Client: The target is a Roadblock/LC7 domain-containing protein from an unclassified Okeania.

Target sequence: MSPDTPTVLHDLTFDIQSILGAAVFDCNGLPKDYFTSAAYQDINWVQTAFQALGLRSLLISSLQLDTFQYAIVHGNEYCSIVTKQHHGYVAVIVTQRMFQLQAQPIIDWLKTIHPCLFAETSHLVKA

Starting minibinder: MSRKELIEEVLEKLKVVSDEDVVLEFLVDPGKENGGEPLRIILVFEVDDPEETIERIEKEIEKAKQ

This is the structural model for those sequences.
């Protein structure tokens, strides 16, 4: 295998170190896997991401909305982004500063990343 | 959460209309005495007709207030 083989991780338009944590959800919105970093070891944010997916389900059933794309959960210092994929959902948490600077590249990346690549991201550790 | 609190949260929304996207915003305030921080939850949906979708959502929210 040539070292020049493209991967999703080497074409990023944002700093991968800005991803403080990640989570993988099944197609029912239930959390499956959690990833933390030395900079942010808390996983409580995954519960608020799960709540955002619950609101998604309520809105689809109650208001006949067509296609969910993503959700943003803003707190004071941190922001989580929850994105729909073919087989479920993926979410990350970043600082508010990084969200303001790089939100769209991160969202675009989340739409396409294979969740197995979180385990291959050197600063993230499976929890 | 009571039914009144849920209805109030549904009524707290920001509408942003693009060619294909509807954005709904929910404001959740757990109160400082509970140690929580205020959260804004923004959900983005792709729809066939954003203006029609916004109109339908407004009617549903107005019905929920009654």
């Amino acid at each position: 295998m040539s070292p020049d083989t493209p991967t999703v991780l080497h074409d990023l338009t944002f700093d991968i170190q800005s991803i403080l944590g990640a989570a993988v959800f099944d197609c029912n919105g239930l959390p499956k896997d959690y990833f933390t970093s030395a900079a942010y070891q808390d996983i409580n944010w995954v519960q608020t991401a799960f709540q955002a997916l619950g609101l998604r389900s309520l809105l689809i059933s109650s208001l006949q909305l067509d296609t969910f794309q993503y959700a943003i959960v803003h707190g004071n210092e941190y922001c989580s982004i929850v994105t729909k994929q073919h087989h479920g959902y993926v979410a990350v948490i970043v600082t508010q500063r990084m969200f303001q600077l790089q939100a769209q590249p991160i969202i675009d990346w989340l739409k396409t990343i294979h969740p197995c690549l979180f385990a291959e991201t050197s600063h993230l550790v499976k929890a | 959460m009571s039914r009144k609190e849920l209805i109030e949260e549904v009524l707290e929304k920001l509408k942003v209309v693009s060619d294909e996207d509807v954005v709904l915003e929910f404001l959740v305030d757990p109160g400082k005495e509970n140690g929580g921080e205020p959260l804004r939850i923004i959900l983005v949906f792709e729809v066939d007709d954003p203006e029609e979708t916004i109109e339908r959502i407004e009617k549903e929210i107005e019905k929920a207030k009654q």

Consultant: All structures and binding changes here are computed predictions, not laboratory measurements.

Client: What does the binder swap E12K do in round one?

Consultant: The modelled interface improves, making this the running best. Neither Glu12 nor Lys12, in the binder's first helix, steadily touches the target, and binder Asp48 loses a backbone hydrogen bond to target Asp66. The contacts don't explain the gain.

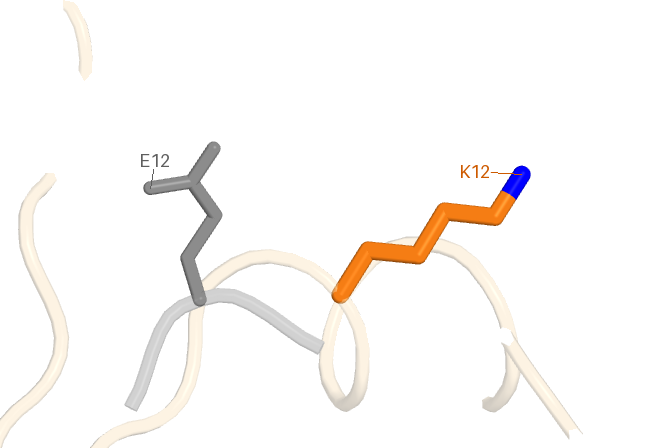
E12K, with the old binder overlaid on the new pose, the old side chain gray, the new orange, and no target residue (blue in these close-ups) near enough to draw. These views use one predicted model apiece and draw its polar contacts as dashes; the text goes by what most predictions agree on, which may be fewer bonds.

Client: And F45Y?

Consultant: It ranks lower and is dropped. Phe45, on the binder's third strand, packs against target Arg56, Ile60, Leu65, Thr67 and Phe68. Tyrosine trades Arg56 and Ile60 for Leu59. Its hydroxyl probably suits this largely oily pocket poorly.

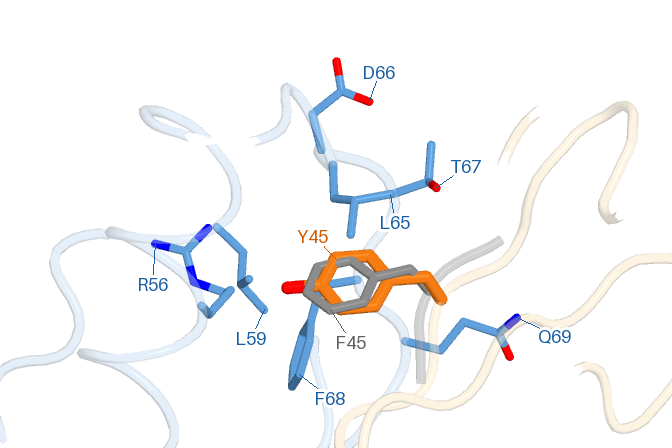
F45Y beside target Arg56, Leu59, Leu65 and Phe68.

Client: What about V44R, next door?

Consultant: The ranking holds level, so Val44 stays. Both residues pack on target Gln69 and Tyr70 and pair with them through backbone hydrogen bonds. Arginine adds a hydrogen bond to Tyr70, to no evident benefit.

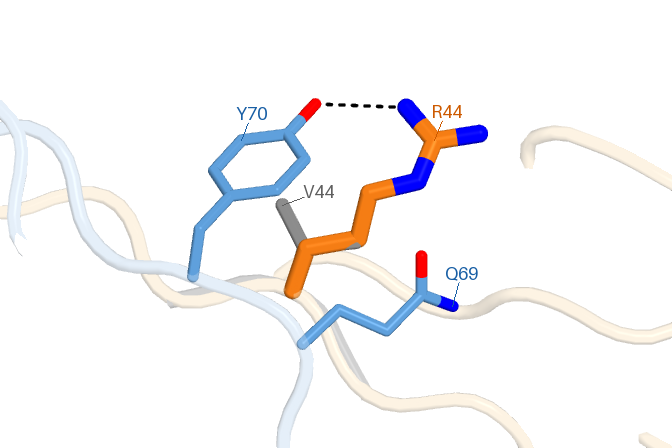
V44R with target Gln69 and Tyr70.

Client: How does L43N fare?

Consultant: The modelled interface deteriorates, and we keep Leu43. From the third strand, leucine reaches target Leu55, Arg56, Leu59, Phe68 and Ala71. Asparagine retains only Leu59, and seems too polar for this hydrophobic patch.

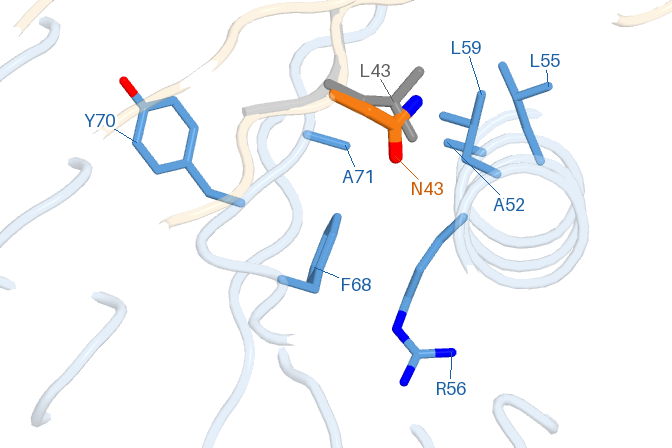
L43N among target Leu55, Arg56, Leu59, Phe68 and Ala71.

Client: Suppose we make V44P?

Consultant: That ranks lower and is discarded. Valine's contacts with target Gln69 and Tyr70 vanish, and the binder docks differently. Proline has no backbone NH to donate, which likely disrupts the pairing of the strands.

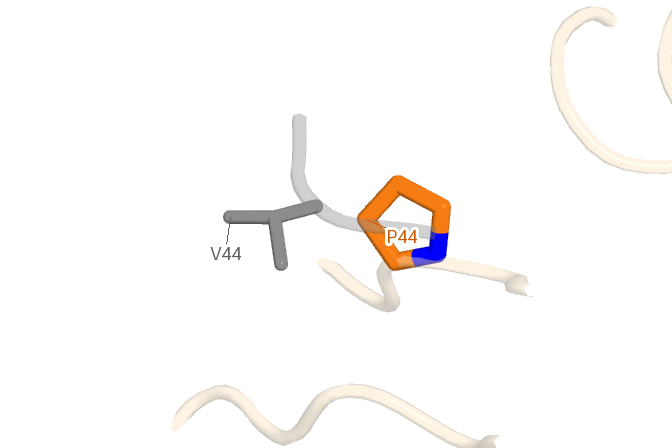
V44P, with the old binder overlaid on the new pose and no target residue in range.

Client: What comes of D29P+E37P?

Consultant: This pair ranks higher and becomes the running best. Both sit in binder loops. Position 29 has no steady target contact either way, while Pro37 gives up glutamate's packing on target Gly75 and Asn76 and its hydrogen bond to the Asn76 backbone. Binder Ile41 gains contact with target Ala52. Stiffer loops might help, but neither swap can be credited alone.

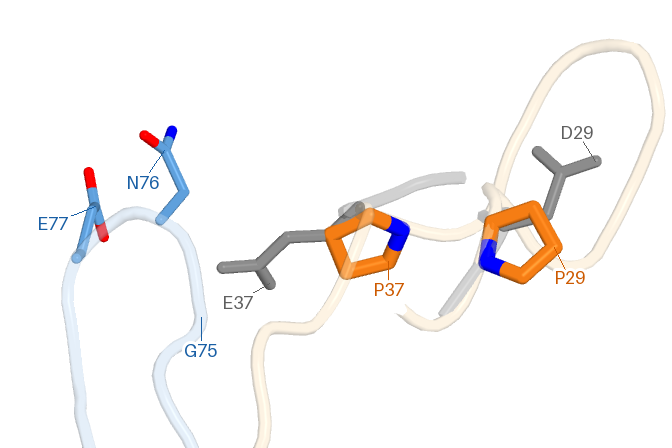
D29P+E37P, with target Gly75, Asn76 and Glu77.

Client: And F45Y+D48E+E60R?

Consultant: The modelled interface deteriorates, so none is kept. Tyr45 hydrogen-bonds to the backbone of target Arg56 but again exchanges Ile60 for Leu59. Loop residue Glu48 escapes aspartate's like-charge encounter with target Asp66. In the second helix, Arg60 replaces glutamate's packing on target Leu63 with a hydrogen bond to the Ser62 backbone. Tyrosine is a suspect, given its earlier result alone.

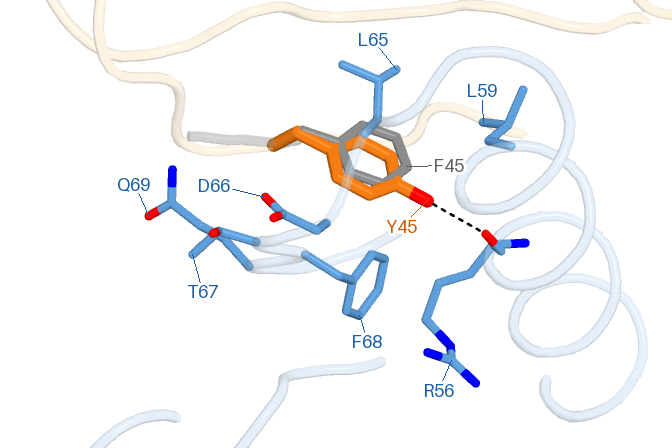
F45Y near target Arg56, Leu59, Leu65 and Phe68.

Client: Does I42L change anything?

Consultant: The ranking is essentially unmoved, and Ile42 remains. Both residues pack on target Ile72 and pair with its backbone, so either aliphatic shape apparently serves.

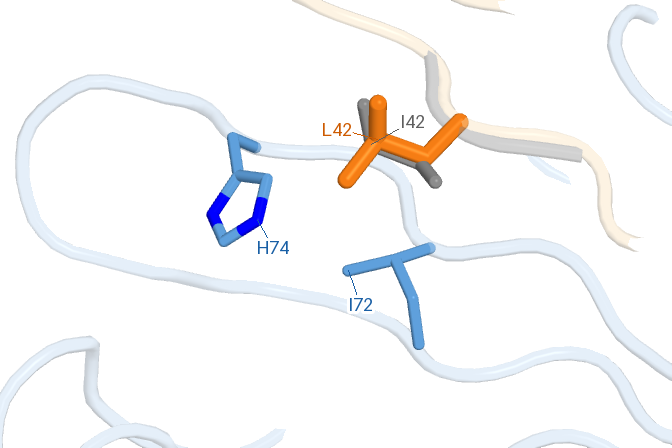
I42L beside target Ile72 and His74.

Client: What happens with I41T?

Consultant: It ranks about level and is not adopted. Binder Ile41 packs against target Ala52, Leu55 and Val73, whereas the smaller, more polar threonine only grazes them and Ile72. That packing appears less essential than Leu43's.

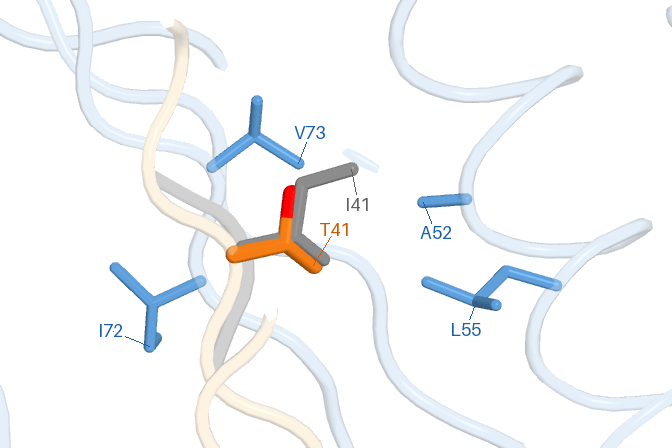
I41T with target Ala52, Leu55, Ile72 and Val73.

Client: How about V28Q?

Consultant: The modelled interface improves, giving a new running best. Neither residue at this second-strand position makes steady target contact. Binder Ile57 picks up target Leu65, but any link to the swap is unclear.

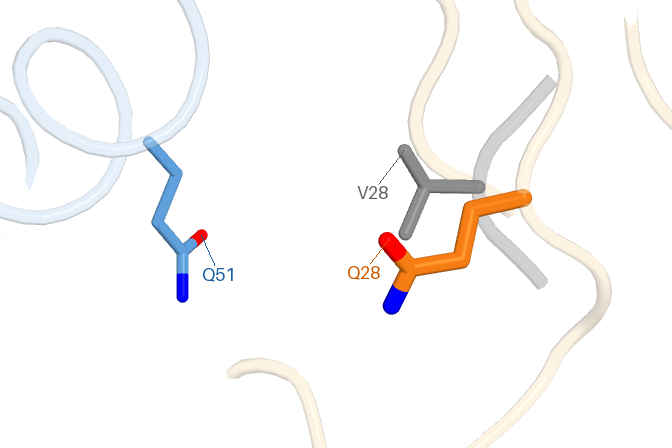
V28Q near target Gln51.

Client: Where does L11V+E33I+I41F land?

Consultant: Far lower, and all are dropped. Shortening Leu11 in the first helix loses target Leu63. Loop position 33 has no steady contact before or after. Phe41 keeps target Ala52 and Val73 but exchanges Leu55 for Gln51. Binder Arg3, Ile7 and Val10 also lose contacts, so the bulky ring or shorter Val11 may unsettle that helix.

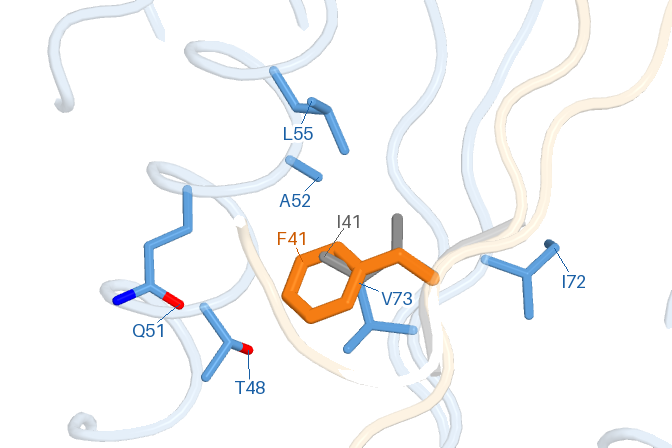
I41F among target Gln51, Ala52, Leu55 and Val73.

Client: What does L43D give?

Consultant: The modelled interface deteriorates sharply, so Leu43 stays. Of leucine's partners, aspartate keeps only target Arg56, and binder Arg3 and Ile7 lose contacts too. Placing a charge against the oily patch is probably costly, even beside an arginine.

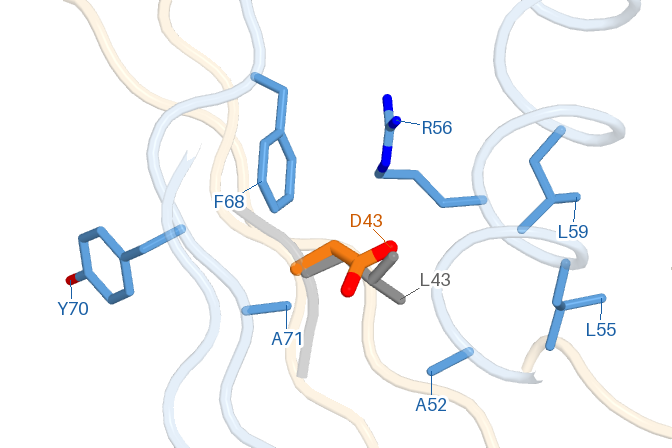
L43D facing target Leu55, Arg56, Leu59 and Phe68.

Client: And N34T+E60M?

Consultant: There is no appreciable change, and the running best stands. Binder loop position 34 stays free of steady contact, while Met60 packs on target Leu63 as glutamate does. The extra hydrophobicity brings no visible advantage in this pair.

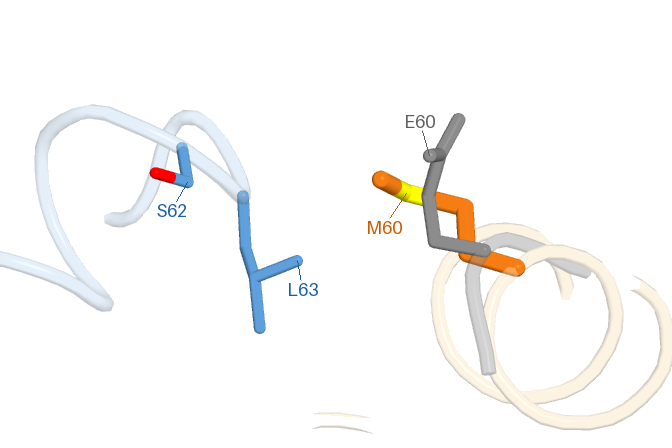
E60M beside target Ser62 and Leu63.

Client: How does L43I+V44E do?

Consultant: It ranks far lower and is set aside. Ile43 holds target Leu55 and Phe68 but loses Arg56, Leu59 and Ala71. Glu44 preserves valine's contacts and adds a hydrogen bond to target Tyr70. Isoleucine's branching near the backbone may fit poorly, though the new charge could also contribute.

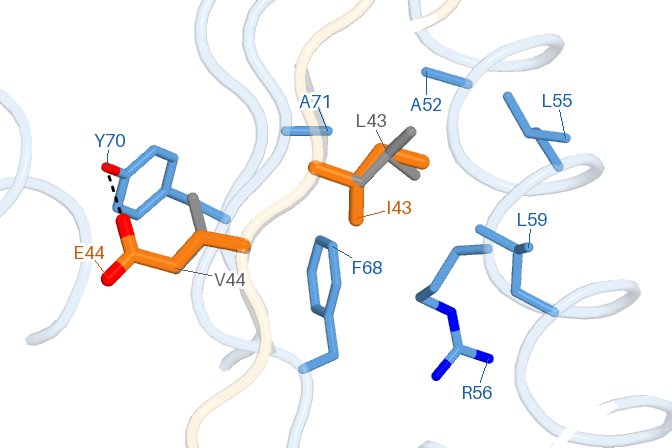
L43I+V44E, with target Leu55, Arg56, Leu59, Phe68 and Tyr70.

Client: What about I42F+V44I?

Consultant: The modelled interface deteriorates greatly, and neither is retained. Backbone pairing survives. Phe42 adds target His74 to its Ile72 contact, while Ile44 still packs on target Tyr70 but no longer on Gln69. Extra bulk may be awkward here, but these modest shifts hardly explain so large a fall.

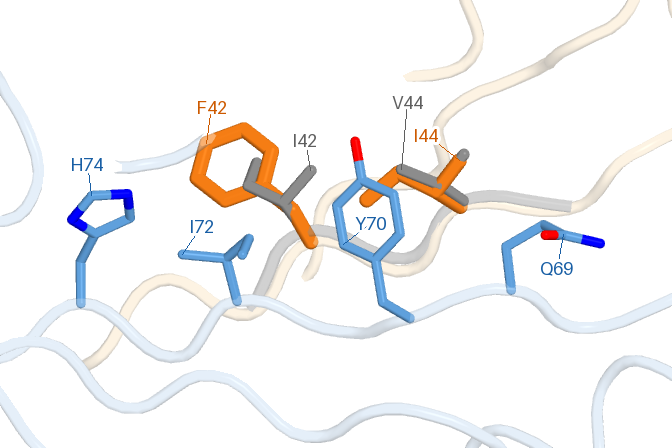
I42F+V44I along target Gln69, Tyr70, Ile72 and His74.

Client: And R3L?

Consultant: It ranks much the same, so Arg3 stays. Leucine gives up the first helix's hydrogen bond to target Ser61 and merely brushes Leu58, suggesting that bond is dispensable.

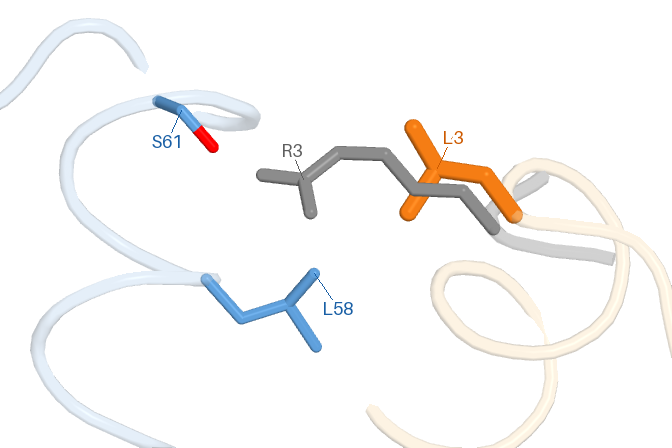
R3L near target Leu58 and Ser61.

Client: What is the outcome of F26Y+P37V+L39V?

Consultant: It ranks higher and takes over as the running best. Tyr26, on the second strand, packs on target Leu55 as phenylalanine does. Val37 skims target Asn76, where proline has no steady contact. Val39 settles against target Thr48, while leucine only grazes Thr48 and Val73. Binder Gln28 now hydrogen-bonds to target Gln51. This end may fit more snugly, though no swap is isolated.

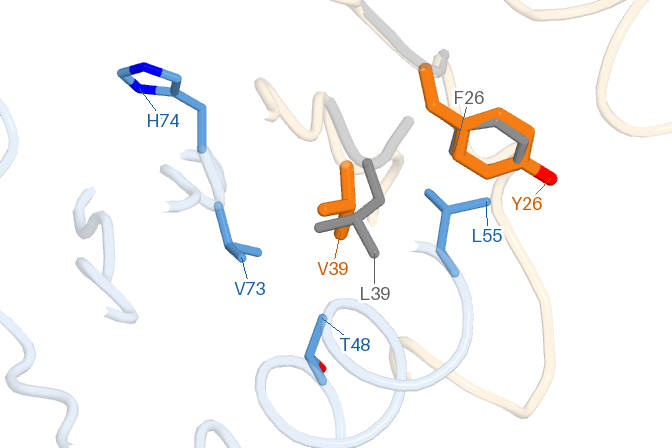
F26Y+L39V with target Thr48, Leu55, Val73 and His74.

Client: Which design is best overall?

Consultant: That one, which ranks far higher than the start and has a confidently predicted interface. It carries E12K+F26Y+V28Q+D29P+E37V+L39V.

Final sequence: MSRKELIEEVLKKLKVVSDEDVVLEYLQPPGKENGGVPVRIILVFEVDDPEETIERIEKEIEKAKQ

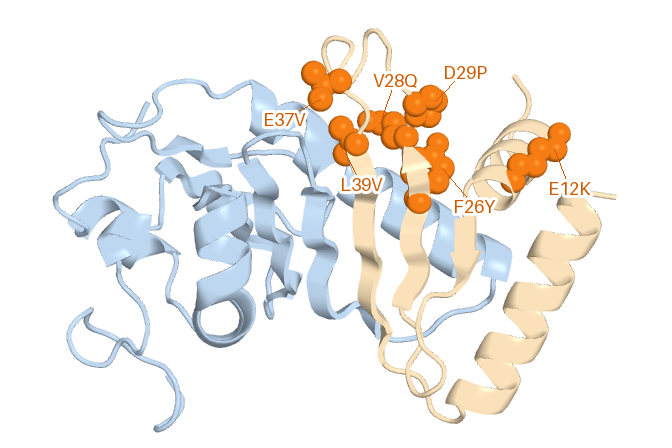
The final complex, with the target pale blue, the binder pale orange and side chains differing from the start as orange spheres.

Client: So what does this target want?

Consultant: The predictions favor a binder strand, Arg40 through Glu46, that pairs backbone to backbone with target Thr67, Gln69, Tyr70, Ile72 and His74. They favor leucine at binder 43 against target Leu55, Arg56, Leu59 and Phe68, and phenylalanine at 45 against Ile60, Leu65 and Phe68. Binder 41 tolerates isoleucine or threonine, 42 isoleucine or leucine, and 44 valine or arginine.

Around that core, hydrophobic binder residues Leu6, Ile7, Val10, Leu11 and Ile57 cover target Leu55, Leu58 and Leu63. The gains come from swaps outside the core, with Val39 ending up on target Thr48 and polar Gln28 on Gln51.

The predictions disfavor asparagine or aspartate at binder 43, proline at 44 and tyrosine at 45. Isoleucine at 43 and phenylalanine at 41 or 42 also warrant caution, although they appear only in combinations.